Swapping side chains in an antibody against a Shewanella ABM domain

The binder covers a surface of an ABM domain-containing protein from Shewanella where helices lie beside beta strands, presenting a mix of hydrophobic side chains, acidic groups and exposed backbone. It is an antibody Fv, the paired variable domains of a heavy and a light chain. Nobody has measured binding here: every structure and outcome comes from a predictive model.

Target: MGQLWINAGLVTEAGLDTDEVRLALHTLAASTVKEAGCIKFEVLQHQDNPSRFTLWEHWVSSDALSAHFEAEHTLAYLARNLTKVTYIENLTMVTNEEK

Starting binder: VH: QVQLQQSGAEVKKPGESLKISCKGSGYNFSYYAIGWVRQMPGKGLEWMGIILTFNSKARYSPSFQGQVTISADKSISTAYMQWSSLKASDTAMYYCARGPPPYGNDGEIYFSTRHIIWGQGTMVTVSS VL: DIQMTQSPSTLSASVGDRVTITCRASQSISNKLAWYQQKPGKAPKLLIYQASKLSSGVPSRFSGSESGTEFTLTISSLQPDDFATYYCQQNYNSHLTFGQGTKLEIK

Binder residues carry H: for the heavy chain or L: for the light, and unprefixed residues belong to the target. Numbering is sequential along each chain and follows no antibody convention. Each variant is built on the running best and compared with it.

1. Q: H:Tyr103, in the CDR-H3 loop, rests against Leu4, Ile6 and Leu65. Where does the H:Y103W variant land relative to the running best?

A: Above it in the prediction, so the swap is kept. H:Trp103 retains Leu4 and Leu65, gives up Ile6 and adds a hydrogen bond to Asn90 through its backbone. The larger ring may suit this hydrophobic patch between strand and helix.

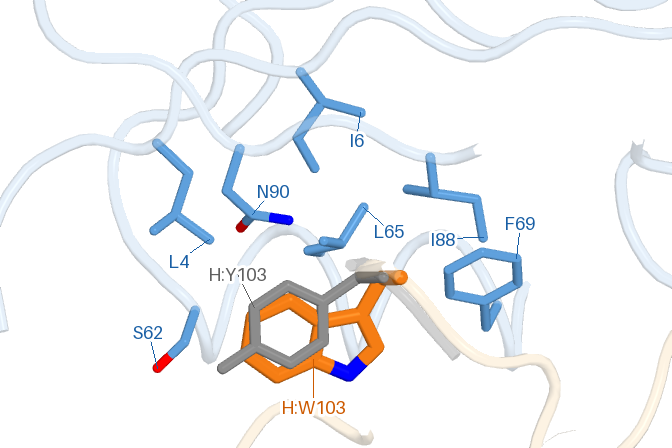
H:Y103W near Leu4, Ile6, Leu65 and Asn90, with the old side chain gray, the new one orange and target residues blue. In every panel, a dashed line is a polar contact in that particular model; a bond that most other predictions lack is treated as absent in the text.

2. Q: Next door, H:Gly104 only grazes Ile88 and Asn90. If we make H:G104R, do we lose affinity?

A: Yes, predicted affinity falls. The arginine's backbone bonds to Asn90, but H:Pro102 leaves Ile88 and H:Trp103 leaves Leu4. The loop may need glycine's small size or flexibility to seat its neighbours.

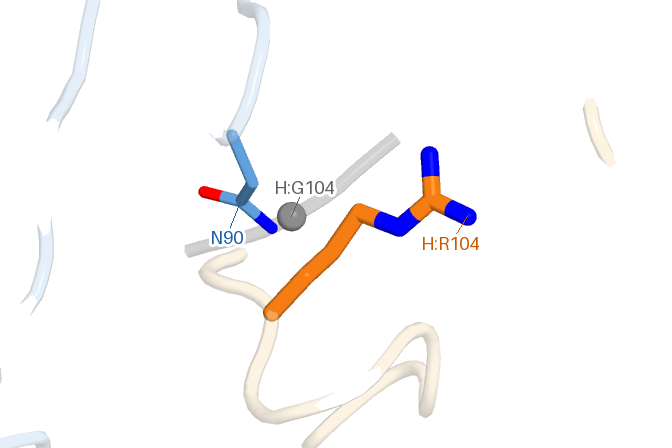
H:G104R beside Asn90, with the old binder laid onto the new pose.

3. Q: H:Tyr31, in CDR-H1, lies against Leu78, Thr83 and Val85 and hydrogen-bonds to both the side chain and backbone of Thr83. Would H:Y31W be a step backward?

A: No, a predicted step forward, and it is carried on. H:Trp31 keeps Leu78, Val85 and the bond to Thr83's backbone, and reaches Leu10 and Phe69. Broader hydrophobic coverage probably outweighs the lost bond to the threonine side chain.

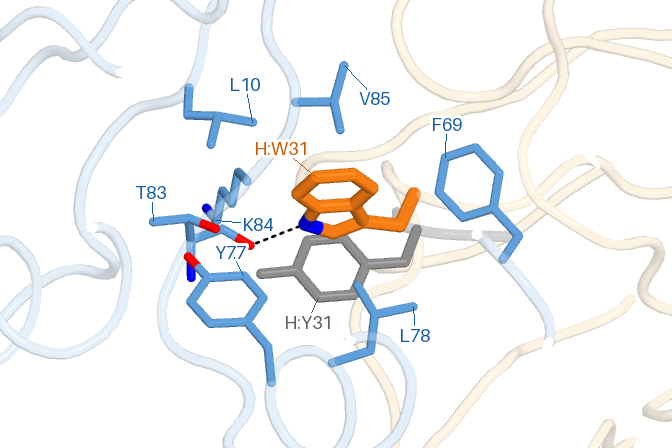
H:Y31W among Leu10, Phe69, Leu78, Thr83 and Val85.

4. Q: H:Tyr27 in CDR-H1 brushes Asn81, while L:Tyr92 in CDR-L3 has no lasting contact with the target. Should I expect H:Y27G with L:Y92R to leave binding intact, or change it?

A: Expect a change for the worse. The glycine still brushes Asn81, the arginine just reaches Met1, and H:Trp103 slips off Ser66. These small differences explain little, and neither swap can be blamed alone.

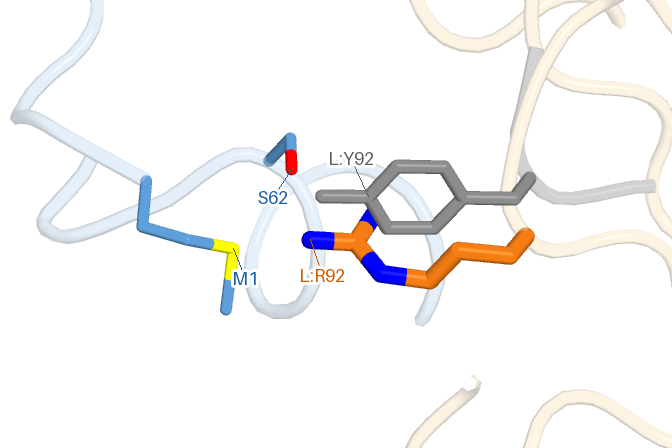
L:Y92R near Met1 and Ser62.

5. Q: H:Trp103 now sits against Leu65, Ser66 and Phe69. Where does H:W103R land relative to the running best?

A: On par, by the prediction, and tryptophan stays. Of those partners arginine keeps only Leu65, while H:His115 trades its contact with Leu75 for a bond to Phe69's backbone. Arginine's long hydrocarbon stem may partly replace the ring, so aromaticity seems optional here.

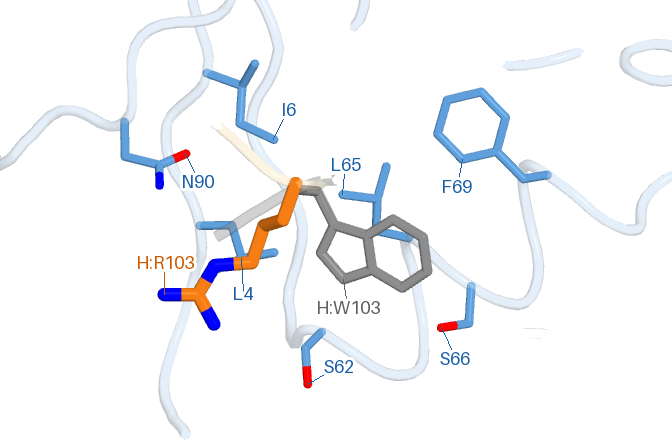
H:W103R near Leu65, Ser66 and Phe69.

6. Q: H:Ser30 in CDR-H1 hydrogen-bonds to the backbone of Val85, and H:Glu108 in CDR-H3 leans on Met1. If we make H:S30I and H:E108G, do we lose affinity?

A: Yes, predicted affinity falls sharply, and the model cannot place the binder with confidence. Isoleucine has no hydroxyl to offer the strand, and glycine may loosen CDR-H3. Either or both could be responsible.

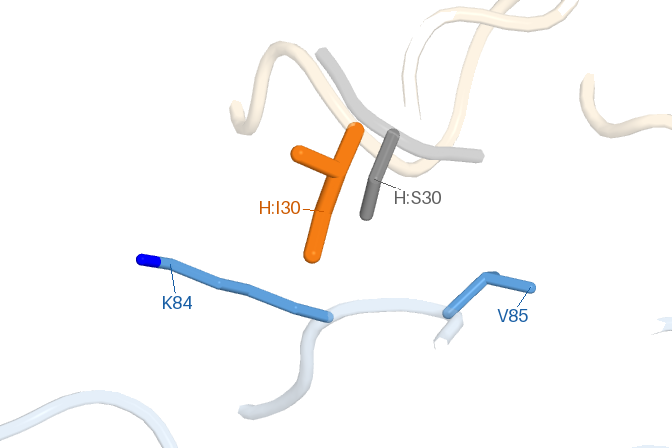
H:S30I beside Lys84 and Val85, with the variant laid onto the earlier design's pose.

7. Q: H:Pro101, in CDR-H3, nestles against Phe69. Would H:P101S be a step backward?

A: Yes, modelled binding worsens. Serine makes no persistent contact, and although the flanking prolines pick up helix leucines, H:Trp103 loses Leu65, Ser66 and Phe69. Proline probably provides both a nonpolar face for Phe69 and stiffness that positions the loop.

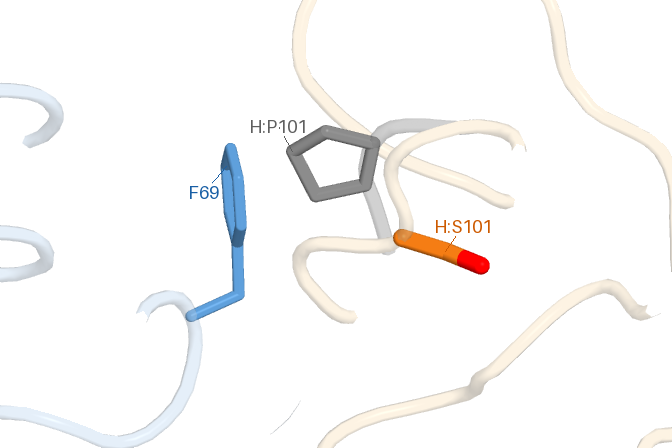
H:P101S beside Phe69.

8. Q: H:Phe54, in CDR-H2, lies across the strand residues Val85, Tyr87 and Ile88. Should I expect H:F54M to leave binding intact, or change it?

A: Expect it to become much worse. Methionine touches the same residues, so the identity of its partners does not explain the drop. A flat, rigid ring may fit the strand better than a flexible chain.

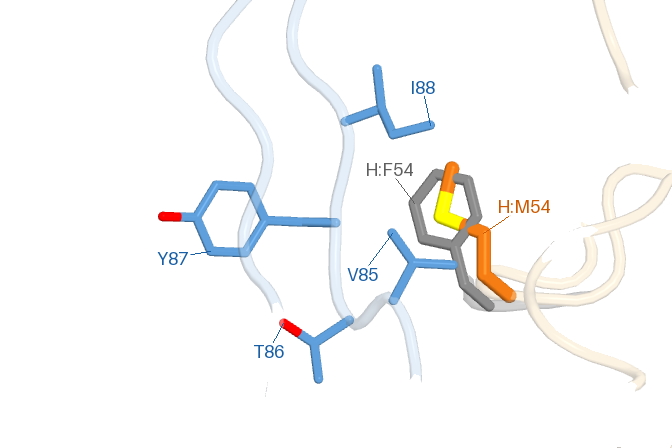
H:F54M against Val85, Thr86, Tyr87 and Ile88.

9. Q: H:Asn28, in CDR-H1, touches Asn81 and hydrogen-bonds to the backbone of Thr83. Where does H:N28T land relative to the running best?

A: Above it, as computed, and it becomes the new running best. H:Thr28 gives up Thr83, bonds to Asn81 through both backbone and side chain, and rests on Lys84. Its branched shape plausibly holds the hydroxyl toward this target loop while supplying some nonpolar surface.

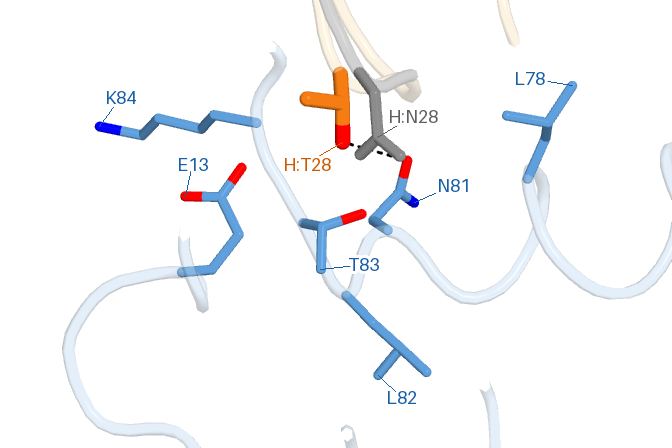
H:N28T near Glu13, Asn81, Thr83 and Lys84.

10. Q: H:Thr28 now engages Asn81 and Lys84. If we remove its methyl group with H:T28S, do we lose affinity?

A: Yes, the model's affinity falls. Serine abandons both partners and bonds to the backbone of Leu78, while L:Gln50 loses its bond to Glu70. A hydroxyl alone appears insufficient, which supports a role for the methyl in packing and orientation.

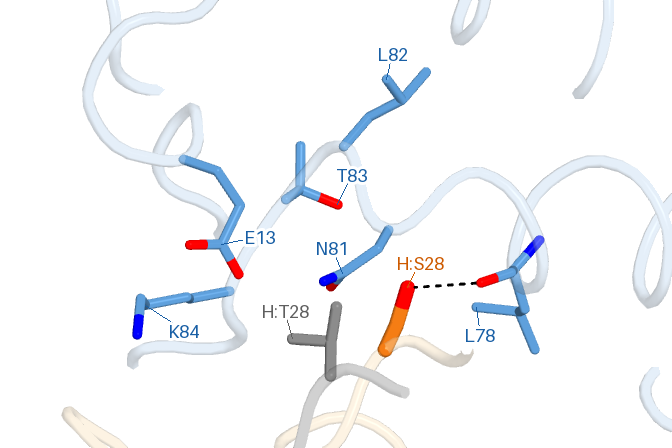
H:T28S near Leu78, Asn81 and Lys84.

11. Q: H:Tyr27 skims Asn81, and H:His115 in CDR-H3 skims Leu75. Would H:Y27G together with H:H115K be a step backward?

A: Yes, a large one in the prediction. The glycine remains near Asn81 and the lysine meets Glu70, but the pose shifts. H:Thr28 loses Lys84 and its backbone bond to Asn81, and L:Gln50 loses Glu70. H:Tyr27 may brace CDR-H1, since both variants lacking it fare worse, but its removal is never tested alone.

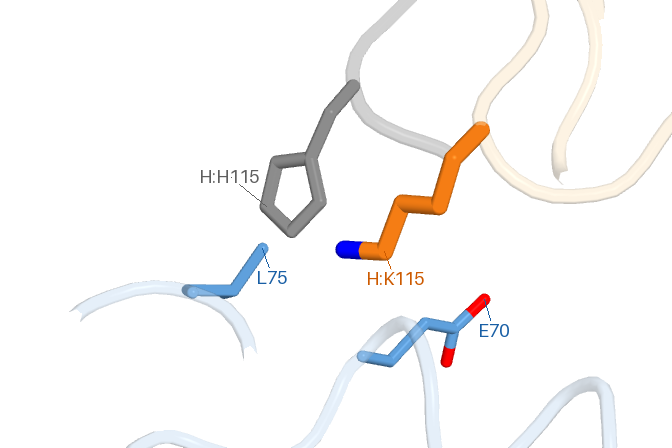
H:H115K near Glu70 and Leu75.

12. Q: H:Ser112, in CDR-H3, hydrogen-bonds to Glu70. Should I expect H:S112G to leave binding intact, or change it?

A: Expect it to stay about intact, so the running best stands. Glycine makes no regular contact and L:Gln50 also lets go of Glu70, while H:Arg114 settles on Leu75. These bonds may be worth little because water can replace them, or the new packing may compensate.

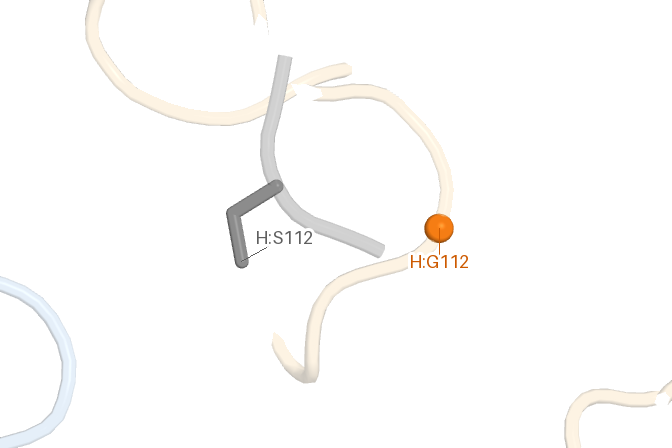
H:S112G, with the old binder laid onto the new pose and no target residue close enough to draw.

13. Q: Neither H:Tyr110 in CDR-H3 nor L:Asn91 in CDR-L3 holds a steady contact with the target at this stage. Where does H:Y110N with L:N91Y land relative to the running best?

A: Above it in the model, and both swaps go forward. H:Asn110 only grazes Ser66, L:Tyr91 stays off the target, and H:Arg114 gains Leu75. Direct contacts hardly account for the gain. The pair may reshape the support beneath CDR-H3, but their contributions cannot be separated.

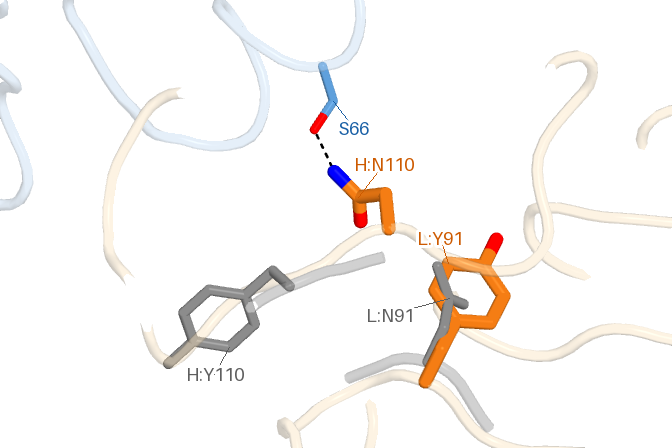
H:Y110N and L:N91Y with Ser66, the old binder laid onto the new pose.

14. Q: H:Phe54 still covers Val85, Tyr87 and Ile88. If we make H:F54L, do we lose affinity?

A: Yes, computed affinity falls. Leucine keeps those partners and adds Thr86, but H:Pro102 loses Ile88, and H:Trp103 loses Leu65 and a hydrogen bond to Glu57. Together with methionine, this suggests the site wants the ring's shape as well as its hydrophobicity.

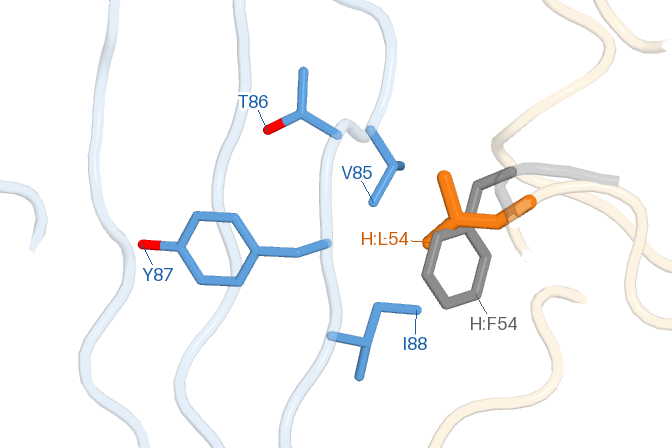
H:F54L against Val85, Thr86, Tyr87 and Ile88.

15. Q: H:Tyr32 in CDR-H1 lightly touches Leu78, and H:Asp106 in CDR-H3 lightly touches Asn90. Would H:Y32D with H:D106N be a step backward?

A: Yes, predicted binding worsens greatly, and no reliable pose emerges. A carboxylate near hydrophobic Leu78 could be costly, as could losing the tyrosine's support for the loop, though H:D106N may contribute too.

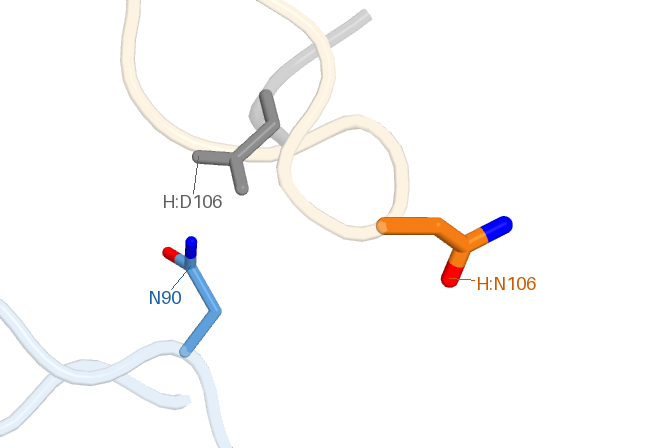
H:D106N near Asn90, with the variant laid onto the earlier design's pose.

16. Q: H:Pro100, early in CDR-H3, has no consistent target partner. Should I expect H:P100L to leave binding intact, or change it?

A: Expect a large change for the worse. Leucine reaches Leu78, but H:Pro101 loses Phe69, H:Trp31 loses Tyr77 and H:Phe54 loses Ile88. Proline probably sets a loop shape worth more than the added contact.

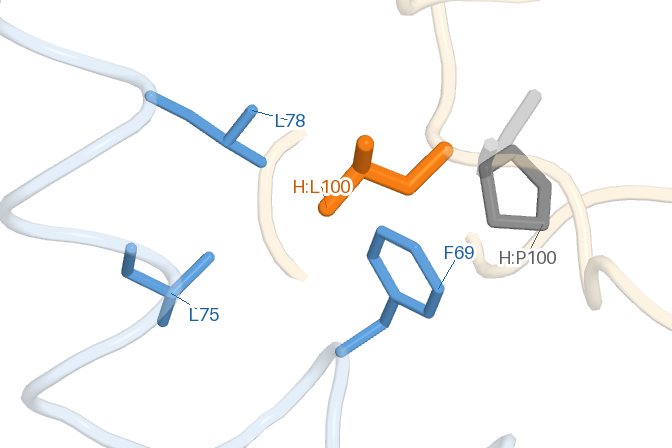
H:P100L near Phe69, Leu75 and Leu78.

17. Q: H:Leu52, in CDR-H2, also makes no sustained contact with the target. Where does H:L52N land relative to the running best?

A: Below it in the prediction. Asparagine stays off the target too, yet H:Pro102 leaves Ile88 and H:Trp103 loses Glu57 and Leu65. The leucine may support CDR-H3 from within the binder, a job for which a polar amide is less suited.

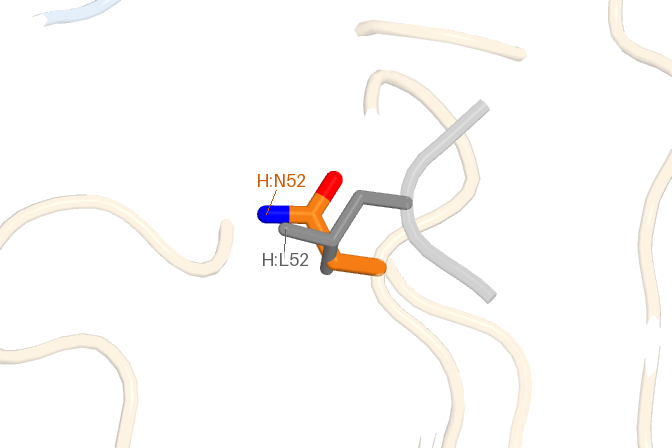
H:L52N, with no target residue close enough to draw.

The best design overall is variant 13, which combines H:N28T, H:Y31W, H:Y103W, H:Y110N and L:N91Y. It is predicted to bind far better than the starting design, with a confidently modelled interface.

Final binder: VH: QVQLQQSGAEVKKPGESLKISCKGSGYTFSWYAIGWVRQMPGKGLEWMGIILTFNSKARYSPSFQGQVTISADKSISTAYMQWSSLKASDTAMYYCARGPPPWGNDGEINFSTRHIIWGQGTMVTVSS VL: DIQMTQSPSTLSASVGDRVTITCRASQSISNKLAWYQQKPGKAPKLLIYQASKLSSGVPSRFSGSESGTEFTLTISSLQPDDFATYYCQQYYNSHLTFGQGTKLEIK

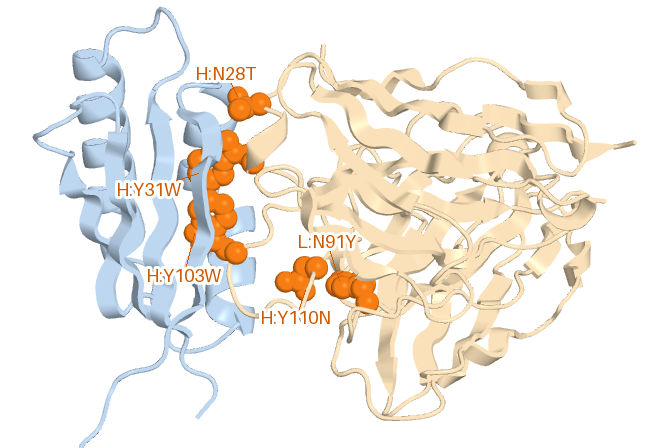
The final complex, with the target pale blue, the binder pale orange and the side chains that differ from the start as orange spheres.

Against this target, the predictions favor large side chains on the hydrophobic surface between helices and strands. Tryptophan at H:31 covers Leu10, Tyr77, Leu78 and Val85. Tryptophan at H:103 ends up against Ile6, Ala8, Leu65, Phe69, Val85 and Ile88 and bonds to Glu57, although arginine does about as well in an earlier design. At H:54, phenylalanine is preferred to leucine or methionine.

Around that core, they favor small polar residues: threonine at H:28 for Glu13, Asn81 and Lys84, and probably serine at H:30 for the backbone of Val85. The acidic helix residues are met by salt bridges from L:Lys32 to Asp63, L:Lys53 to Glu70 and H:Arg114 to Glu72, though no swap tests these. The hydroxyl of H:Ser112 appears dispensable.

Finally, the predictions favor keeping the residues that seem to shape the loops: H:Pro100, H:Pro101, H:Gly104 and H:Leu52, with H:Asn110 and L:Tyr91 retained as a pair. They argue against adding bulk at H:104, making H:52 or H:101 polar, and assuming that a residue with little target contact is free to change.